The target is the ABM domain-containing protein from Cylindrobasidium torrendii FP15055 ss-10.

Target sequence: MTKPEYLILNVHIVVRPADLEKFWKGLEISASRVIEEKECTLFEISYLENKEKDQVDIYLYEAWTCTVEWFNEVQMNKPYYKPYLEATEKLWKRPREMTISKRFPGKTHLKQTHFVKE

Starting minibinder: GSVSPEEFEALLNEIEARFGKNMTPEQREFYDAVRDKYERFKDKYPNAAGFKLDLYLLYRRLKRLFGL

Predicted structure:
């Protein structure tokens, strides 16, 4: 008897604009593997650049069907995160922020054709 | 690699004691942000998403930033 949870992971990372290309190259290492995980049902990356503040806010919005315990103990320990973190953690202007929340049942709206791969 | 909350807090306290009056602006800004995150999440260990892993990463980054 499975008790999956429907989780949303929000990640906020701050880098300098000069480090953005380096950050993207590092992120692709893990992102290309995360999107293949059956438990990951949505993976969205966005950014907001403010050159005046020497800052780029990077937001990862991820949907996961798993328990919080499994995510922390199994998913986060997968070895493909290591090269991503080795390439990018030194670029963080501050500690990354990670928050898990639960998706409200019955409140998700998705227009499938909008999310078809381009 | 991992670090316990006790080990992490010991590093923060050591940094404050040894460098608290003589940090560069970069050291001060990063240390303060790390202390703030730690204080917000220490009572949620190990259940906050990614917190255990991030403690390890920040531990290593702090040691490098302060030459420890």
């Amino acid at each position: 008897m499975t008790k999956p949870e429907y989780l949303i992971l929000n990640v906020h990372i701050v880098v300098r604009p000069a480090d953005l290309e380096k950050f993207w190259k590092g992120l692709e290492i893990s992102a290309s593997r995360v999107i293949e995980e059956k438990e990951c049902t949505l993976f969205e990356i966005s950014y907001l650049e403010n050159k005046e503040k020497d800052q780029v806010d990077i937001y990862l919005y991820e949907a996961w069907t798993c328990t919080v315990e499994w995510f922390n103990e199994v998913q986060m320990n997968k070895p493909y995160y290591k090269p991503y973190l080795e390439a990018t953690e030194k670029l963080w202007k501050r500690p990354r922020e990670m928050t898990i929340s639960k998706r409200f049942p019955g409140k998700t709206h998705l227009k499938q054709t909008h999310f078809v791969k381009e | 690699g991992s670090v316990s909350p006790e080990e992490f807090e010991a590093l923060l306290n050591e940094i404050e004691a040894r460098f608290g009056k003589n940090m560069t602006p970069e050291q001060r800004e990063f240390y303060d942000a790390v202390r703030d995150k730690y204080e917000r999440f220490k009572d949620k260990y190990p259940n906050a998403a990614g917190f255990k892993l991030d403690l390890y990463l920040l531990y290593r980054r702090l040691k490098r930033l302060f030459g420890l």

All structures and outcomes here are computed, so comparisons reflect predicted interface quality rather than measured affinity.

## Variant 1: A49->Y

Binder A49, in helix 3, rests against target I100. With tyrosine there, the score is essentially unchanged, and the starting design remains the parent. The ring reaches target N72, M76 and M98 as well as I100, so added contact alone does not ensure a gain.

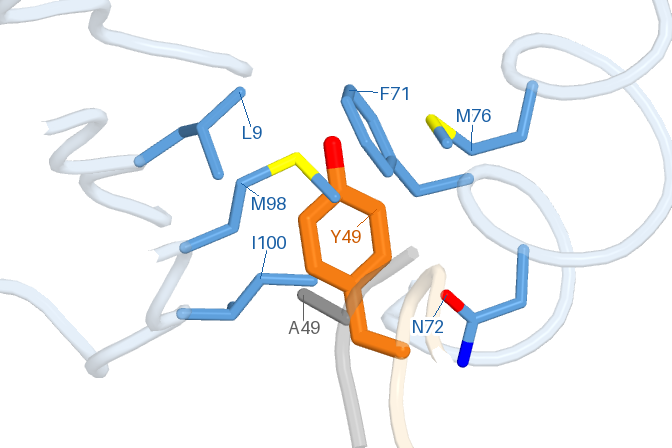
A49->Y near target M76, M98 and I100, with the old side chain gray, the new one orange and target residues blue. In every panel, a dashed line is a polar contact in that particular model; the text follows the consensus of the predictions, so the two can differ.

## Variant 2: A48->E

Binder A48, also in helix 3, only grazes target N72. Predicted binding stays about level, and the swap is not kept. The glutamate brushes target M98 and T99 without forming a salt bridge, suggesting a peripheral position.

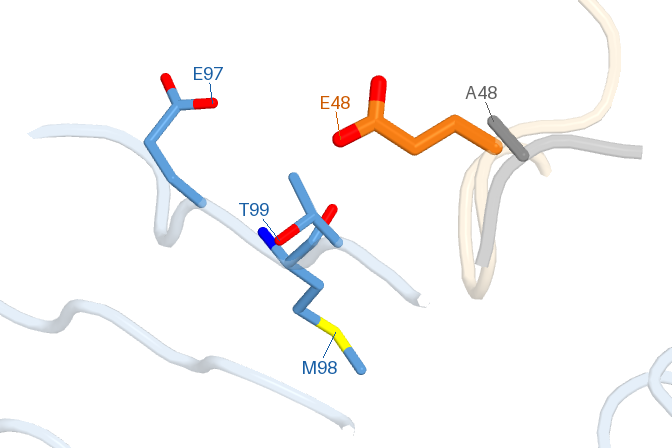
A48->E beside target E97, M98 and T99.

## Variant 3: F41->K

In helix 2, binder F41 makes marginal contact with target E97. The swap is computed to be neutral, and the parent stands. Lysine could in principle pair with that glutamate, but it only skims target M98.

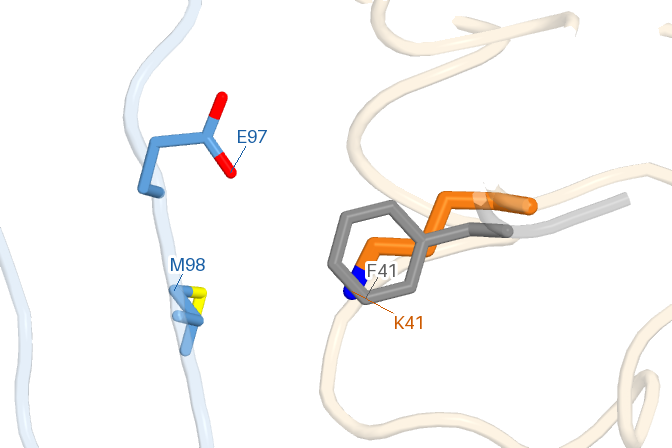
F41->K beside target E97 and M98.

## Variant 4: A33->I

Binder A33, in helix 2, lies against target P95. The isoleucine variant is inferior by the score and is dropped. It yields no reliable pose, so crowding of this target loop by the branched side chain is only a possible explanation.

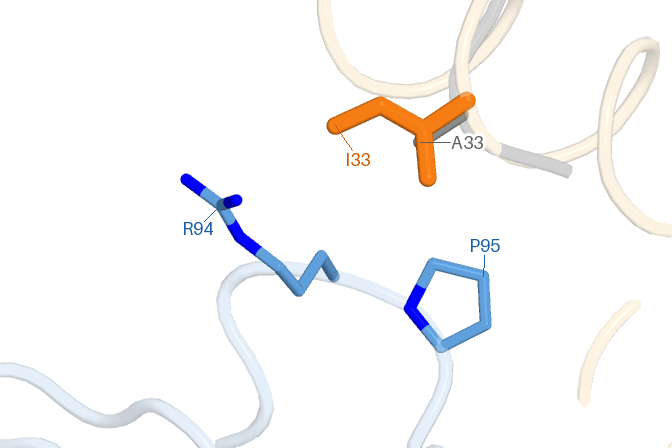
A33->I beside target R94 and P95.

## Variant 5: Y45->Q

Binder Y45 sits in the loop between helices 2 and 3, without persistent target contact. Predicted binding is stronger with glutamine, and this variant becomes the parent. Q45 also stays off the target, but binder E29 now meets target K93 and R94, forming a salt bridge with the latter. The effect is probably indirect, perhaps a shift in how the helices sit.

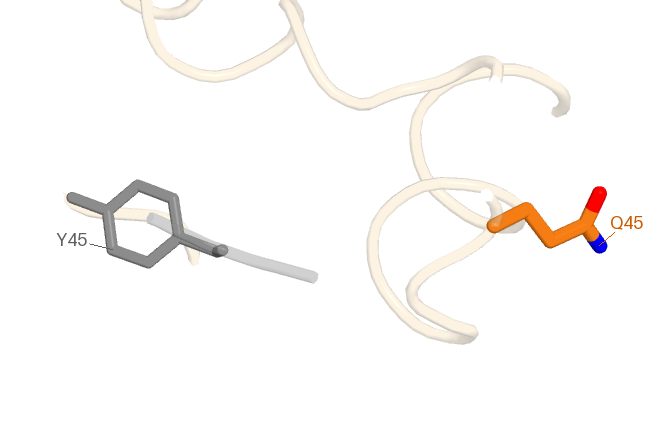
Y45->Q, with the old binder overlaid on the new pose and no target residue close enough to draw.

## Variant 6: A49->Q/G50->F/L53->Q/L65->E

All four swaps fall in binder helix 3. In the parent, G50 grazes target M98 and L53 leans on target M76, while A49 and L65 have no lasting contact. The combination is superior by the score and is carried forward.

Binder F50 spreads across target L9, M98, T99 and I100, Q53 still meets M76, and Q49 and E65 make no stable contact. The binder loses a salt bridge from E26 to target R16 and a hydrogen bond from R61 to the target K90 backbone, while its L57 gains target E89 and W92. An aromatic ring covering a largely nonpolar patch is a plausible cause, but no swap is tested alone.

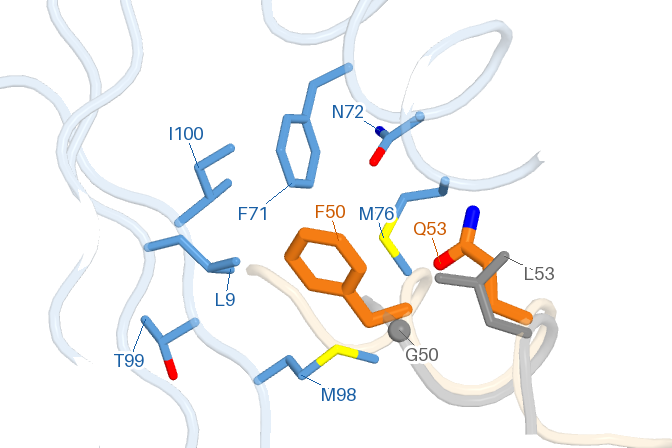
G50->F and L53->Q among target L9, M76, M98, T99 and I100.

## Variant 7: P46->I

Binder P46, in the loop before helix 3, has no regular target partner. Isoleucine is computed to be favorable and joins the parent. It makes no steady contact itself, yet binder Q49 now reaches target N72, F50 adds target M76, and Q53 hydrogen-bonds to the M76 backbone. Removing proline's backbone constraint may let helix 3 settle closer.

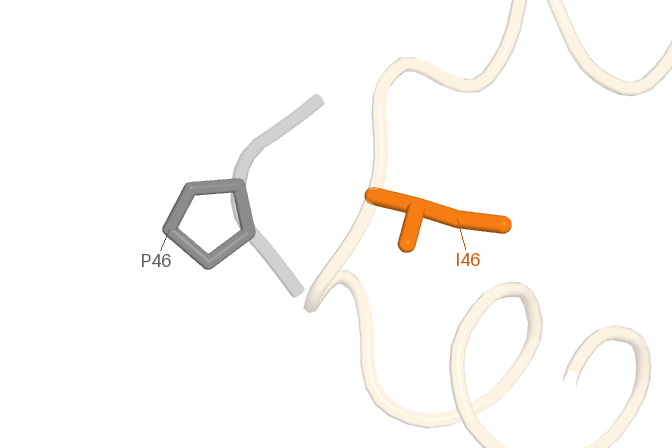
P46->I, with the old binder overlaid on the new pose and no target residue within drawing range.

## Variant 8: F30->W/K37->A/F41->Y/A48->K

In binder helix 2, F30 contacts target R94, while K37 lies along target P95 and E97 and hydrogen-bonds to the R96 backbone. Binder F41 and A48 have no consistent partners. Predicted binding is weaker, so the parent is retained.

Binder W30 adds target K93 as binder E29 loses its packing there, and Y41 and K48 remain unengaged. A37 keeps only target P95. The lost hydrogen bond is a likely cost, although the four swaps cannot be separated here.

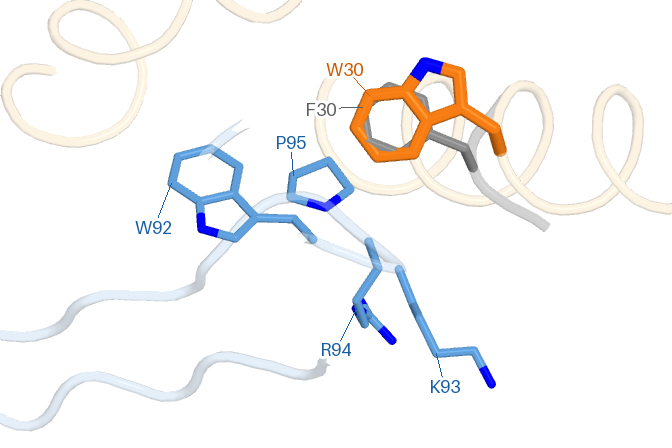
F30->W beside target W92, K93, R94 and P95.

## Variant 9: L57->Q

Binder L57, midway along helix 3, nestles against target L85 and E89. The swap is computed to be strongly unfavorable and is discarded. Glutamine touches the same two residues, but probably loses hydrophobic packing by placing a polar amide against L85. Farther away, binder E29 loses its hold on target K93.

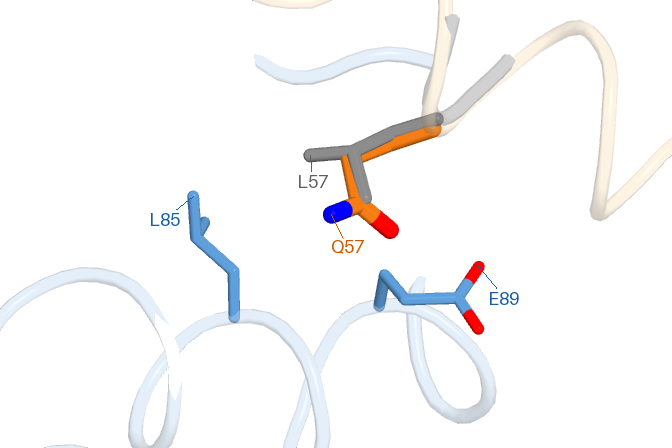
L57->Q beside target L85 and E89.

## Variant 10: L58->F

The neighboring binder residue, L58, fits against target W92 and P95. Phenylalanine is far inferior by the score, and leucine stays. F58 retains P95 but not W92. Binder F30 gains target P95 as K37 loses it, and the salt bridge from binder E29 to target K93 disappears. The larger, rigid ring apparently disturbs a close fit.

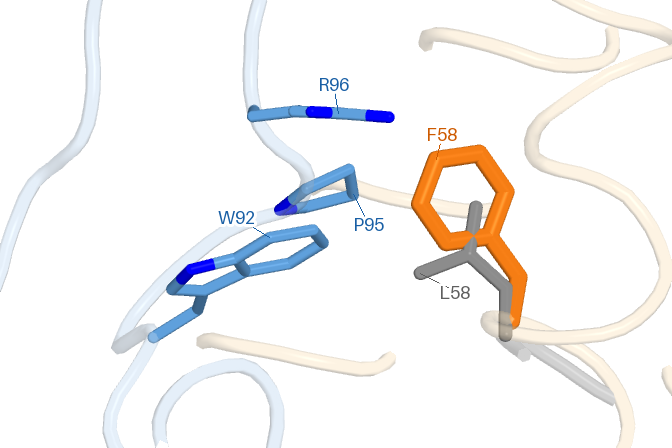
L58->F beside target W92, P95 and R96.

## Variant 11: K37->S

This swap isolates binder K37, which contacts target P95, E97 and the R96 backbone. Predicted binding weakens, and the parent is kept. Serine touches only P95, and binder F50 also loses target L9 and F71. Like alanine in variant 8, serine seems too short to replace lysine's backbone hydrogen bond.

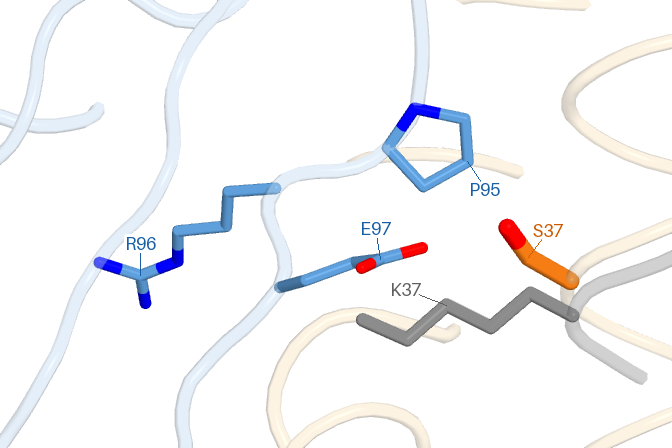
K37->S beside target P95, R96 and E97.

## Variant 12: E26->D/E29->K/R40->G/D54->N

In binder helix 2, E26 grazes target R16, E29 forms salt bridges with target K93 and R94, and R40 pairs with target E97. Binder D54, in helix 3, pairs with target R96. The set is computed to be highly unfavorable and is not adopted.

No dependable pose emerges. Removing the charges at 40 and 54 and reversing the one at 29 plausibly undoes the charge complementarity, though each swap's share is unknown.

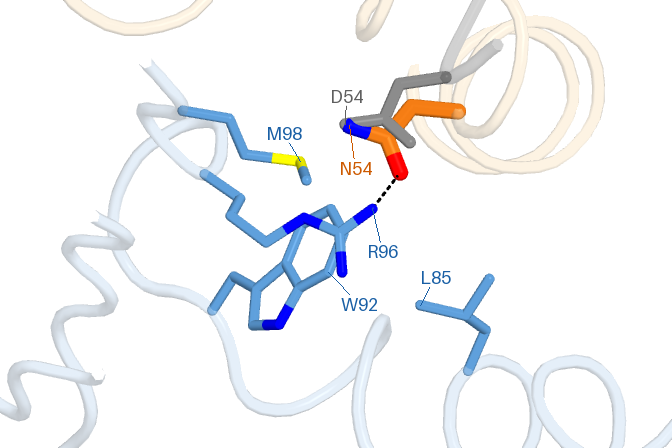
D54->N among target L85, W92, R96 and M98.

## Variant 13: F41->Y

Binder F41, in helix 2, has no sustained target contact in this parent. The score hardly moves, and phenylalanine remains. Y41 is likewise unengaged, which suggests that this swap contributed little to the decline in variant 8.

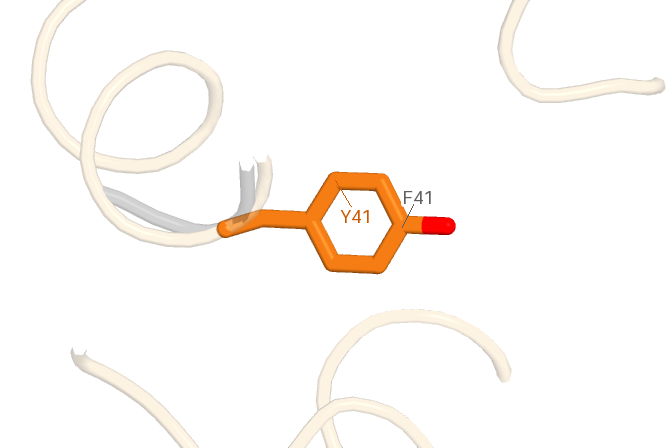
F41->Y, with no target residue near enough to draw.

## Variant 14: E26->D/F30->M/Q53->Y/D54->E

Binder E26 skims target R16, and F30 rests on target R94. In helix 3, Q53 contacts target M76 and its backbone, while D54 forms a salt bridge with target R96. Predicted binding is much weaker, and the parent is unchanged.

The pose is too uncertain to assign contacts. A bulky Y53 or a longer acid at 54 might disrupt the polar geometry despite the preserved charge. This variant and variant 12 both alter D54, but both also carry E26->D, so neither isolates a cause.

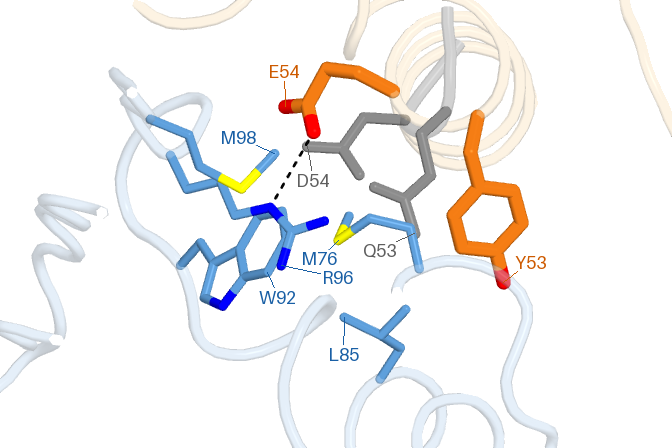
D54->E and Q53->Y among target M76, L85, W92, R96 and M98.

## Variant 15: I46->P/N47->D/A48->K/Q49->A

These swaps span the binder loop and the start of helix 3. Binder N47 brushes target I100 and Q49 lies against target N72, while I46 and A48 lack steady partners. The variant is inferior by the score and is set aside.

Binder A49 now only grazes target N72, the other three residues make no lasting contact, and binder K37 loses target E97. Restoring proline may undo the gain of variant 7, although the other swaps could contribute.

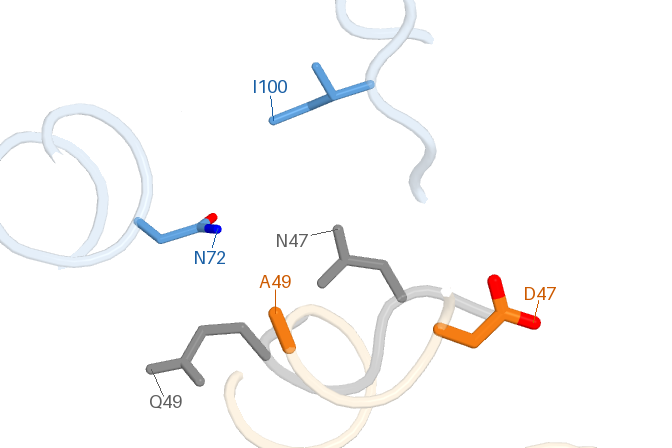
Q49->A and N47->D beside target N72 and I100.

## Variant 16: R61->F

Binder R61, in helix 3, hydrogen-bonds to the backbone of target E89 and W92 and lies against target K90. With phenylalanine, predicted binding is far weaker, and arginine is retained. The ring touches target E89 and K90 but cannot donate hydrogen bonds, which likely explains the loss. Binder E29 also disengages from target K93.

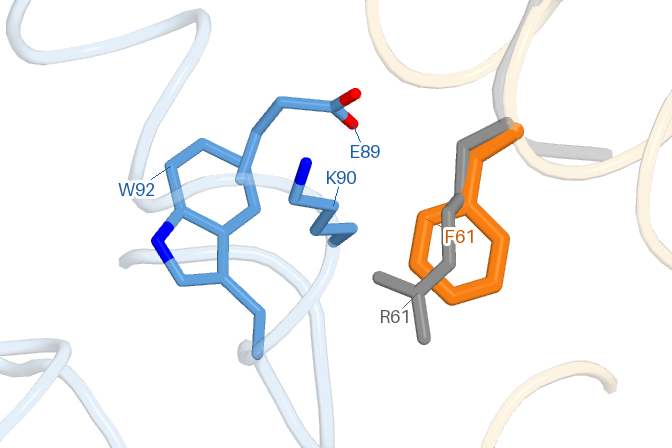
R61->F beside target E89, K90 and W92.

## Final design and target preferences

The best design is variant 7, which carries Y45->Q/P46->I/A49->Q/G50->F/L53->Q/L65->E. It is far superior to the start by the score, and its interface is predicted with confidence.

Final sequence: GSVSPEEFEALLNEIEARFGKNMTPEQREFYDAVRDKYERFKDKQINAQFFKQDLYLLYRRLKREFGL

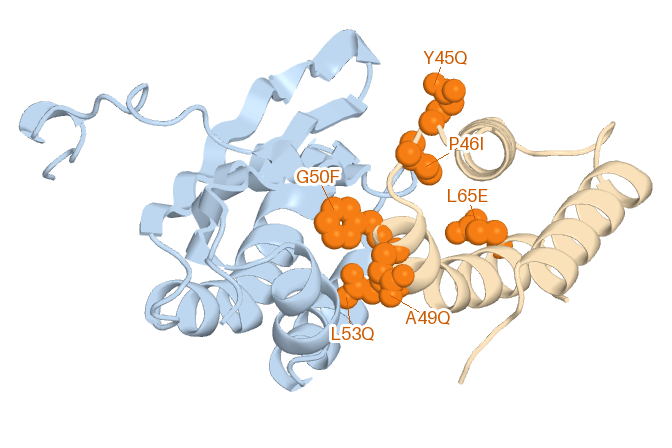
The final complex, with the target pale blue, the binder pale orange and side chains that differ from the start as orange spheres.

The predictions favor a binder whose helix 3 combines nonpolar packing with precise hydrogen bonds. Binder F50 covers target L9, F71, M76 and M98 through I100, flanked by Q49 on target N72 and Q53 on M76, although these three swaps entered as a group. Leucine suits binder position 57, against target L85, and position 58, against target W92 and P95. Arginine at 61 supplies hydrogen bonds to the backbone of target E89 and W92, and a long donor such as lysine at 37 reaches the target R96 backbone.

Complementary charges surround these contacts, though none is tested alone: binder E29 pairs with target K93 and R94, D54 with target R96, R40 with target E97, and R64 with target E89. In the binder loop, glutamine at 45 and isoleucine at 46 are favored, apparently indirectly, while position 41 tolerates the swaps tried.

The predictions disfavor a polar amide at binder position 57, phenylalanine at 58 or 61, a short side chain at 37, isoleucine in place of the small A33, and disruption of several salt bridges at once.